# Side-chain changes in a nanobody against a Streptomyces prevent-host-death protein

The target is a prevent-host-death protein from Streptomyces, or possibly one domain of it.

Target sequence: MSLRAAALRTALEHALDEPVHALAIPNGIRIQVPAPDNTDTGRWRAALAALRTADRWGSNDTTDAPEIWAVVQDEVNS

Starting nanobody sequence: AVQLQASGGGFVQPGGSLRLSCAASGFTLWLSSMGWFRQAPGKEREFVSYISFVEGDTYYADSVKGRFTISRDNSKNTVYLQMNSLRAEDTATYYCAKSEEFGRYRREEDYDYWGQGTQVTVSS

A model of the two together, with the target as the first chain:
């Protein structure tokens, strides 16, 4: 896991006060965590600040248990 | 299933106004990122406007800034595009779209679901 991905995971765990799971993908890491309640503006503000450091990010909102996700891509391959 | 239904198009004179609606079902609108695109005959779809999930930040193409306003009414599960000071070059079929990704909103391929179009015609 890159330093950027580890920093994002740590920032989201801090913002949401939950364990955040990371999955390896081709050329990077995908992170996802349950979305906080829509009235929890403090958690949302902190989570959005963290998500903006990712390469791609968004939500999965078609279920009863919506999630937020982020992708951090590797820029260097050895 | 995700469904998007755009409506509210019509014929209008230059300088006039229309409000487009995009009725949504099959997802949680306040968590969705939503966009409006338009396509004139013989041209590619182009970005018009975007409203982000949660905080509802709004973004506009330079050609429509100050004239168009995107908004969202979560109680009606509907996104709106208020179009003021309409011009002939605004004539197009308008489409609403849903994306699961935030921050990438200007390109057609950034969107996962699309509604049927509604025609807007601006002529004297």
């Amino acid at each position: 896991m890159s330093l950027r991905a580890a920093a994002l995971r740590t920032a989201l765990e801090h913002a949401l006060d939950e364990p955040v799971h990371a999955l390896a993908i081709p050329n990077g890491i995908r992170i996802q965590v349950p979305a906080p309640d829509n009235t929890d503006t403090g958690r949302w503000r902190a989570a959005l600040a963290a998500l903006r450091t990712a390469d791609r990010w968004g939500s999965n909102d078609t279920t009863d248990a919506p999630e937020i996700w982020a992708v951090v891509q590797d820029e260097v391959n050895s | 299933a995700v469904q998007l239904q755009a409506s509210g198009g019509g014929f209008v004179q230059p300088g006039g106004s229309l409000r487009l609606s995009c009725a949504a079902s099959g997802f949680t609108l306040w968590l969705s990122s939503m966009g409006w695109f338009r396509q004139a005959p013989g041209k590619e779809r182009e970005f018009v406007s975007y409203i982000s999930f949660v905080e509802g930040d709004t973004y506009y193409a330079d050609s429509v800034k100050g004239r168009f306003t995107i908004s969202r009414d979560n109680s009606k599960n509907t996104v709106y595009l208020q179009m003021n000071s309409l011009r002939a070059e605004d004539t197009a079929t308008y489409y609403c779209a849903k994306s699961e990704e935030f921050g990438r909103y200007r390109r057609e391929e950034d969107y996962d679901y699309w509604g049927q179009g509604t025609q807007v015609t601006v002529s004297s």

The site on the target combines strand residues R56 to S59 and W69, a helix bearing W44, L48 and R52, and loops that include N38, D61 and T62. The nanobody meets it with all three binding loops, CDR1 to CDR3. Numbering is sequential along each chain and follows no antibody scheme. All structures and binding effects described here are computed, not measured.

Each variant is compared with the working design, the best sequence up to that point.

## Variant 1: E101G

The model suggests that E101G, in CDR3, leaves affinity lower than before. Binder E101 rests against target R56 and W69 and forms a salt bridge with R56. Glycine has no side chain to do either job, and the variant cannot be placed reliably on the target.

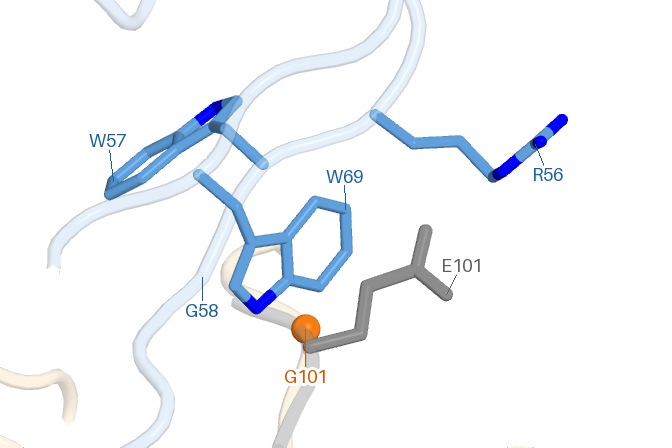
E101G is shown with the old side chain in gray, the new residue in orange, and target R56, W57, G58 and W69 in blue. Only one of the repeated predictions is pictured each time, with dashes for its possible hydrogen bonds; the description keeps to bonds found in a majority of the models.

## Variant 2: E100F

Modeling suggests that, upon E100F in CDR3, the binder roughly retains its affinity. The glutamate lies near target D61, another negative charge. Phenylalanine removes that pairing, keeps the backbone hydrogen bond with target S59 and touches T62, but loses a hydrogen bond to W69. These effects may cancel, and E100 stays.

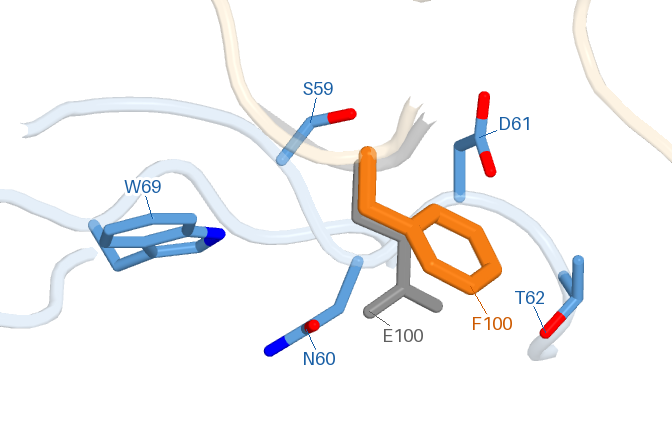
E100F is shown with target S59, D61, T62 and W69.

## Variant 3: E101M

The E101M variant is predicted to be a worse binder than the working design. No dependable binding geometry emerges. Methionine has the reach of glutamate but no charge, so the missing salt bridge with target R56 is a likely cause.

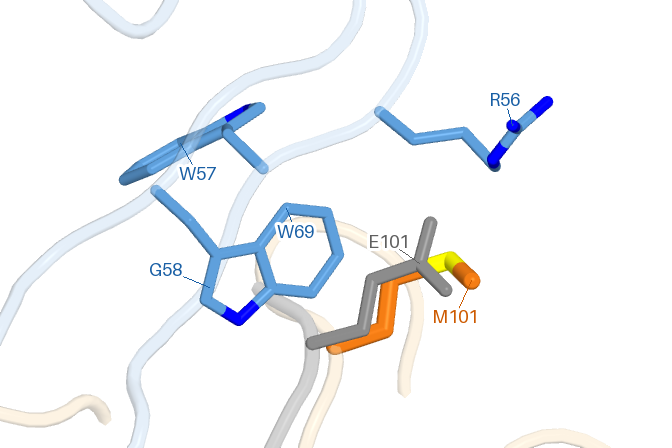
E101M appears beside target R56 and W69.

## Variant 4: E100K

For E100K, the computed consequence is that binding holds about level. Lysine might seem a natural partner for target D61, but it forms no salt bridge and only grazes W69, while the backbone bond with S59 disappears. The change is not kept.

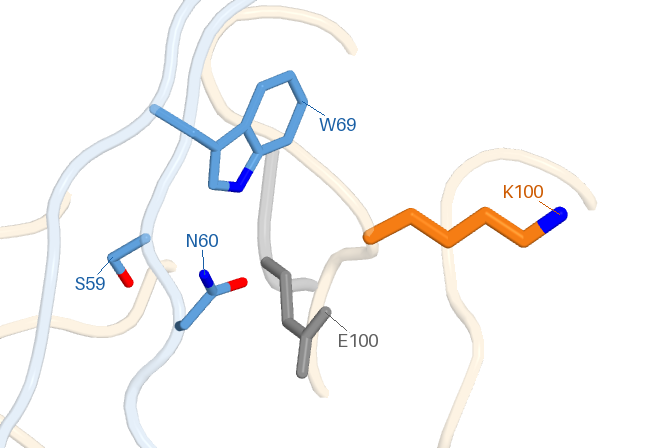
E100K is drawn with target S59, N60 and W69.

## Variant 5: E100S

Of the working design and the E100S variant, the better predicted binder is the variant. Serine preserves the backbone bond with target S59 and hydrogen-bonds to D61, plausibly turning repulsion into attraction, although the bond to W69 goes. Binder F53 also trades target W44 and L48 for G58. E100S enters the working design.

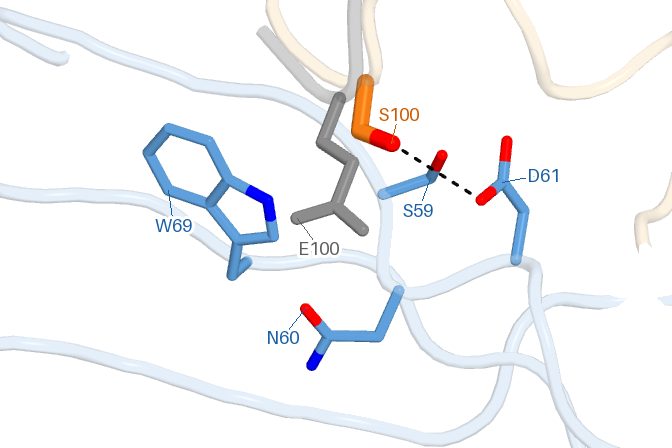
E100S is shown with target S59, D61 and W69.

## Variant 6: F27N

Following F27N, in CDR1, the modeled complex is about equally stable. Phenylalanine lies against target D61 and T62, whereas asparagine only brushes D61. The binder shifts, its T28 and L31 lose backbone hydrogen bonds, and L31 leaves target P66. The contacts do not explain why this costs so little. F27 stays.

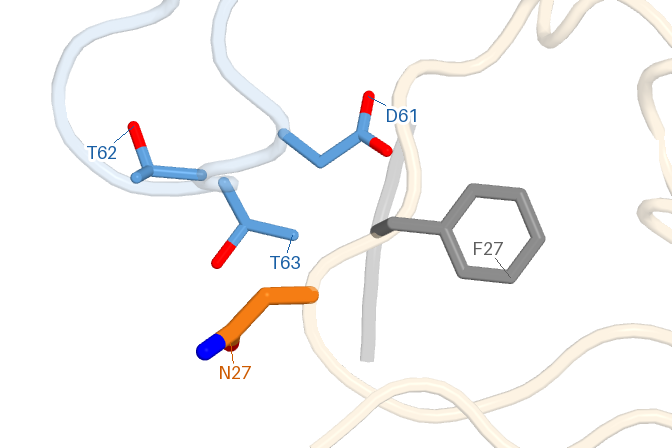
F27N appears beside target D61, T62 and T63.

## Variant 7: T28V

The model suggests that T28V, in CDR1, leaves affinity about where it was. A backbone hydrogen bond with target D61 gives way to packing against D61 and P66, while binder F53 loses target W57 and G58. The new packing may offset the losses, and T28 is retained.

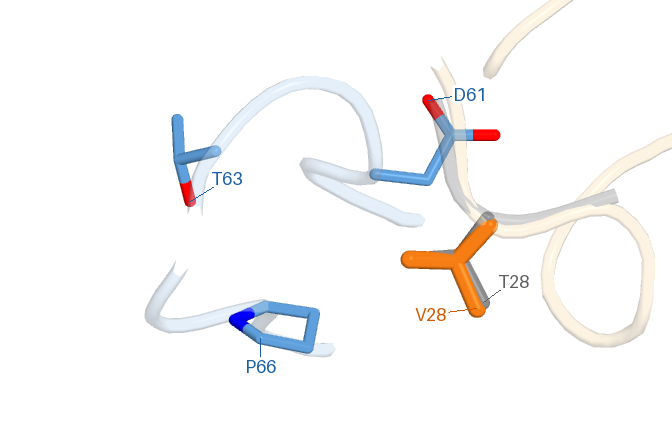
T28V is drawn with target D61, T63 and P66.

## Variant 8: K98F

Modeling suggests that, upon K98F in CDR3, the binder loses affinity. Lysine forms a salt bridge with target D61, while phenylalanine finds no lasting partner. Binder T28 also loses its bond to D61, and binder F53 rearranges its contacts. The acidic target loop apparently favors a positive charge here.

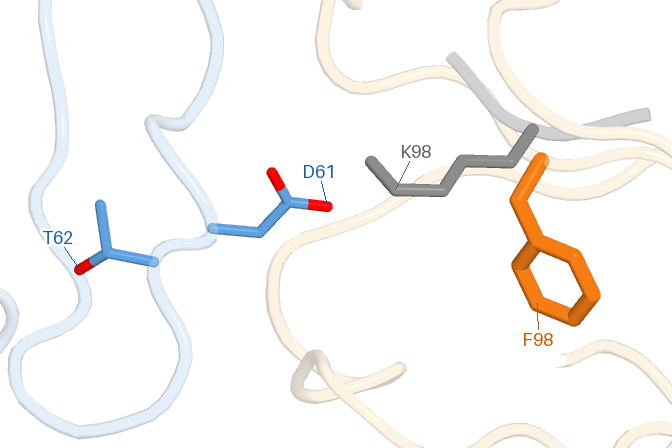
K98F is shown with target D61 and T62.

## Variant 9: E101I

The E101I variant is expected to bind less well than the working design. Isoleucine keeps contact with target W69 but loses both the packing and the salt bridge with R56. Hydrophobic contact with the tryptophan seems insufficient on its own.

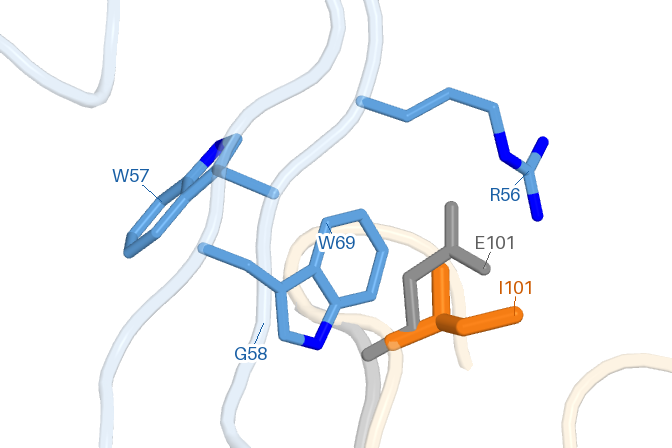
E101I appears beside target R56 and W69.

## Variant 10: W30Q

For W30Q, in CDR1, the predicted consequence is that binding worsens. The binder's tryptophan lies against target N38 and W44, whereas glutamine makes no persistent contact. A flexible polar side chain probably cannot replace the broad surface of the indole ring.

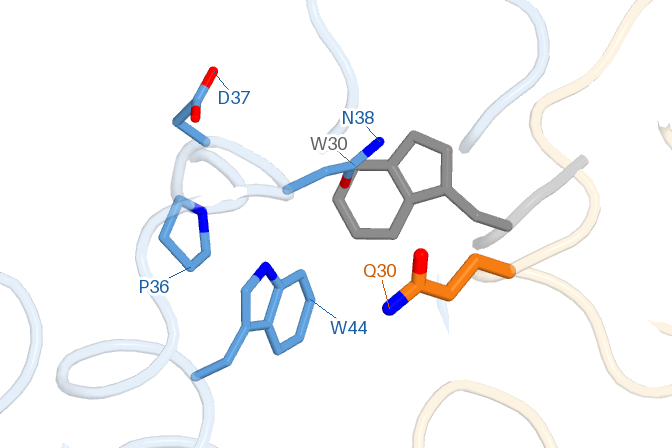
W30Q is drawn with target P36, D37, N38 and W44.

## Variant 11: S100N

Of the working design and the S100N variant, neither is clearly the better binder in the model. Like serine, asparagine bonds to the target's S59 backbone and to D61. It adds further hydrogen bonds with S59, while binder F27 loses target T62. Either small polar residue seems to suit the position, and S100 stays.

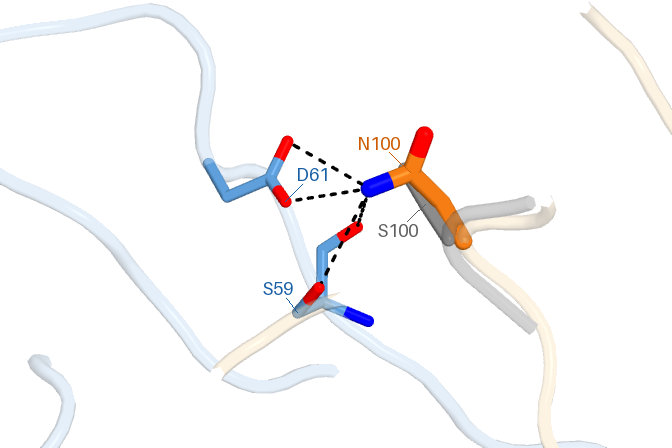
S100N is shown with target S59 and D61.

## Variant 12: F102A

Following F102A, in CDR3, the complex is predicted to be more stable. Alanine keeps both the backbone hydrogen bond and the packing with target W57, so the phenyl ring appears dispensable. The unchanged contacts do not explain the gain. F102A joins E100S in the working design.

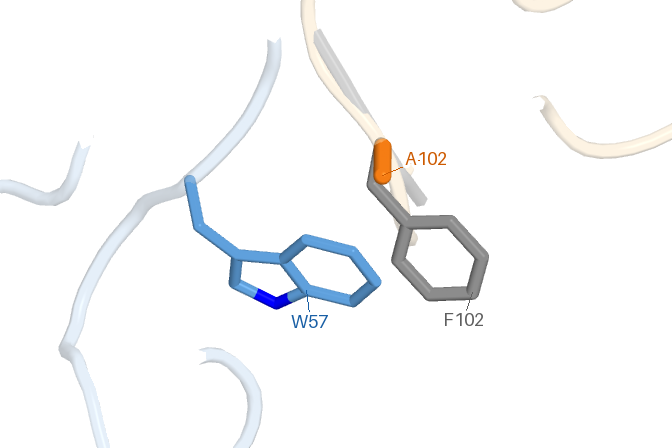
F102A appears beside target W57.

## Variant 13: E101G

The model suggests that E101G, now flanked by S100 and A102, leaves affinity far lower than before. Glycine again removes the side chain that engages target R56 and W69, and no reliable placement is found. It may also make this stretch of small residues too flexible.

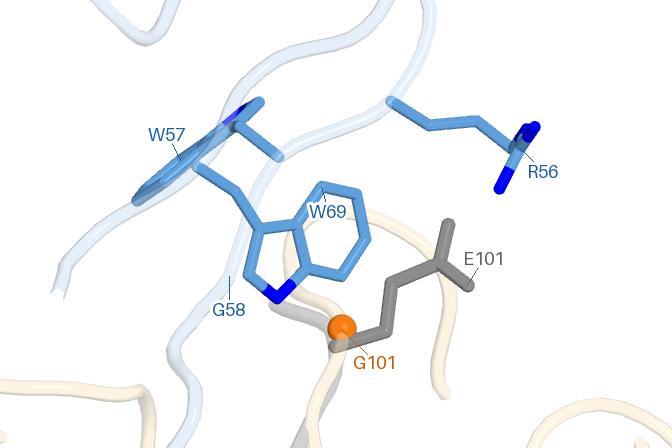
E101G is drawn with target R56, W57, G58 and W69.

## Variant 14: F53L

Modeling suggests that, upon F53L in CDR2, the binder gains affinity. Leucine gives up target L48 but still sits against W57 and G58, and binder W30 gains contact with target D37. A smaller hydrophobic side chain may fit this strand more comfortably. F53L is carried forward.

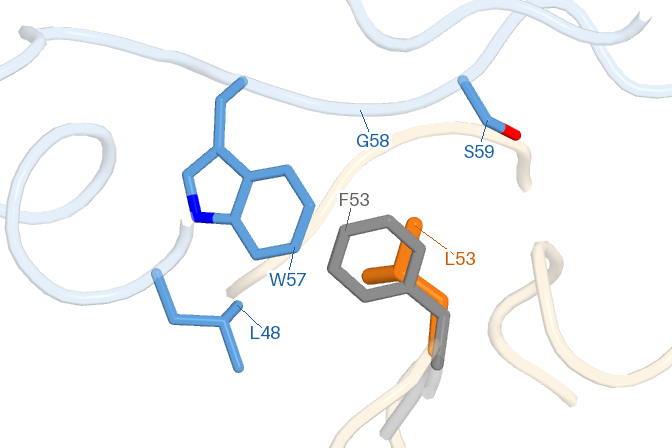
F53L is shown with target L48, W57, G58 and S59.

## Variant 15: L53G

The L53G variant is predicted to be a far worse binder than the working design. Contact with target W57 and G58 vanishes at this position, and binder L31 loses target A35 and its hydrogen bond to S59. Removing the side chain probably leaves a gap that loosens neighboring contacts.

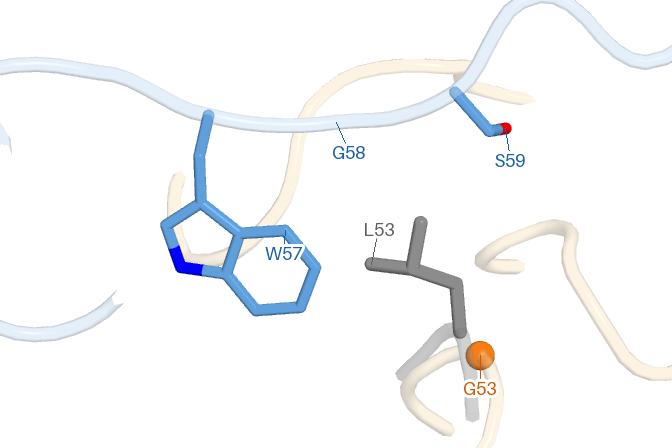
L53G appears beside target W57, G58 and S59.

## Variant 16: E101L

For E101L, the computed consequence is that binding weakens. Leucine, like isoleucine, touches target W69 but lets go of R56. Binder R104 no longer lies near the like charge of target R56, yet that relief apparently cannot repay the lost salt bridge. E101 stays.

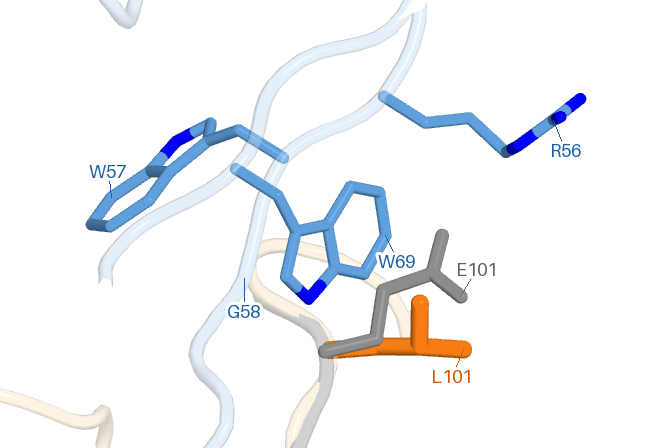
E101L is drawn with target R56 and W69.

## The combination F53L/E100S/F102A

The best design of the series carries F53L/E100S/F102A. It is predicted to bind far better than the starting nanobody, with moderate confidence in the modeled interface.

Final sequence: AVQLQASGGGFVQPGGSLRLSCAASGFTLWLSSMGWFRQAPGKEREFVSYISLVEGDTYYADSVKGRFTISRDNSKNTVYLQMNSLRAEDTATYYCAKSSEAGRYRREEDYDYWGQGTQVTVSS

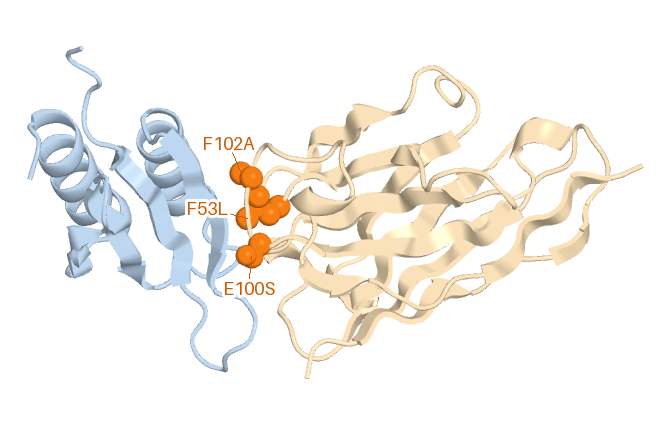
The whole final complex shows the target in pale blue, the binder in pale orange, and the F53L/E100S/F102A side chains as orange spheres.

## What this target wants from a binder

The predictions favor complementary charges in CDR3: binder E101 against target R56 and W69, and binder K98 against target D61. Binder positions 100 and 102 form backbone hydrogen bonds with the target strand at S59 and W57, and both do best with modest side chains. Alanine suits 102, and serine or asparagine suits 100, although serine's bond to target D61 is absent from the final model.

For packing, the predictions favor the large aromatic W30 of the binder against target N38 and W44, and a medium hydrophobic residue, leucine, at position 53 against target W57 and G58. Binder positions 27 and 28 each tolerate the one change tried.

The changes to avoid are uncharged replacements at 98 or 101, loss of the ring at 30, and glycine at 53. At 100, neither aromatic bulk nor charge reversal is expected to improve on glutamate.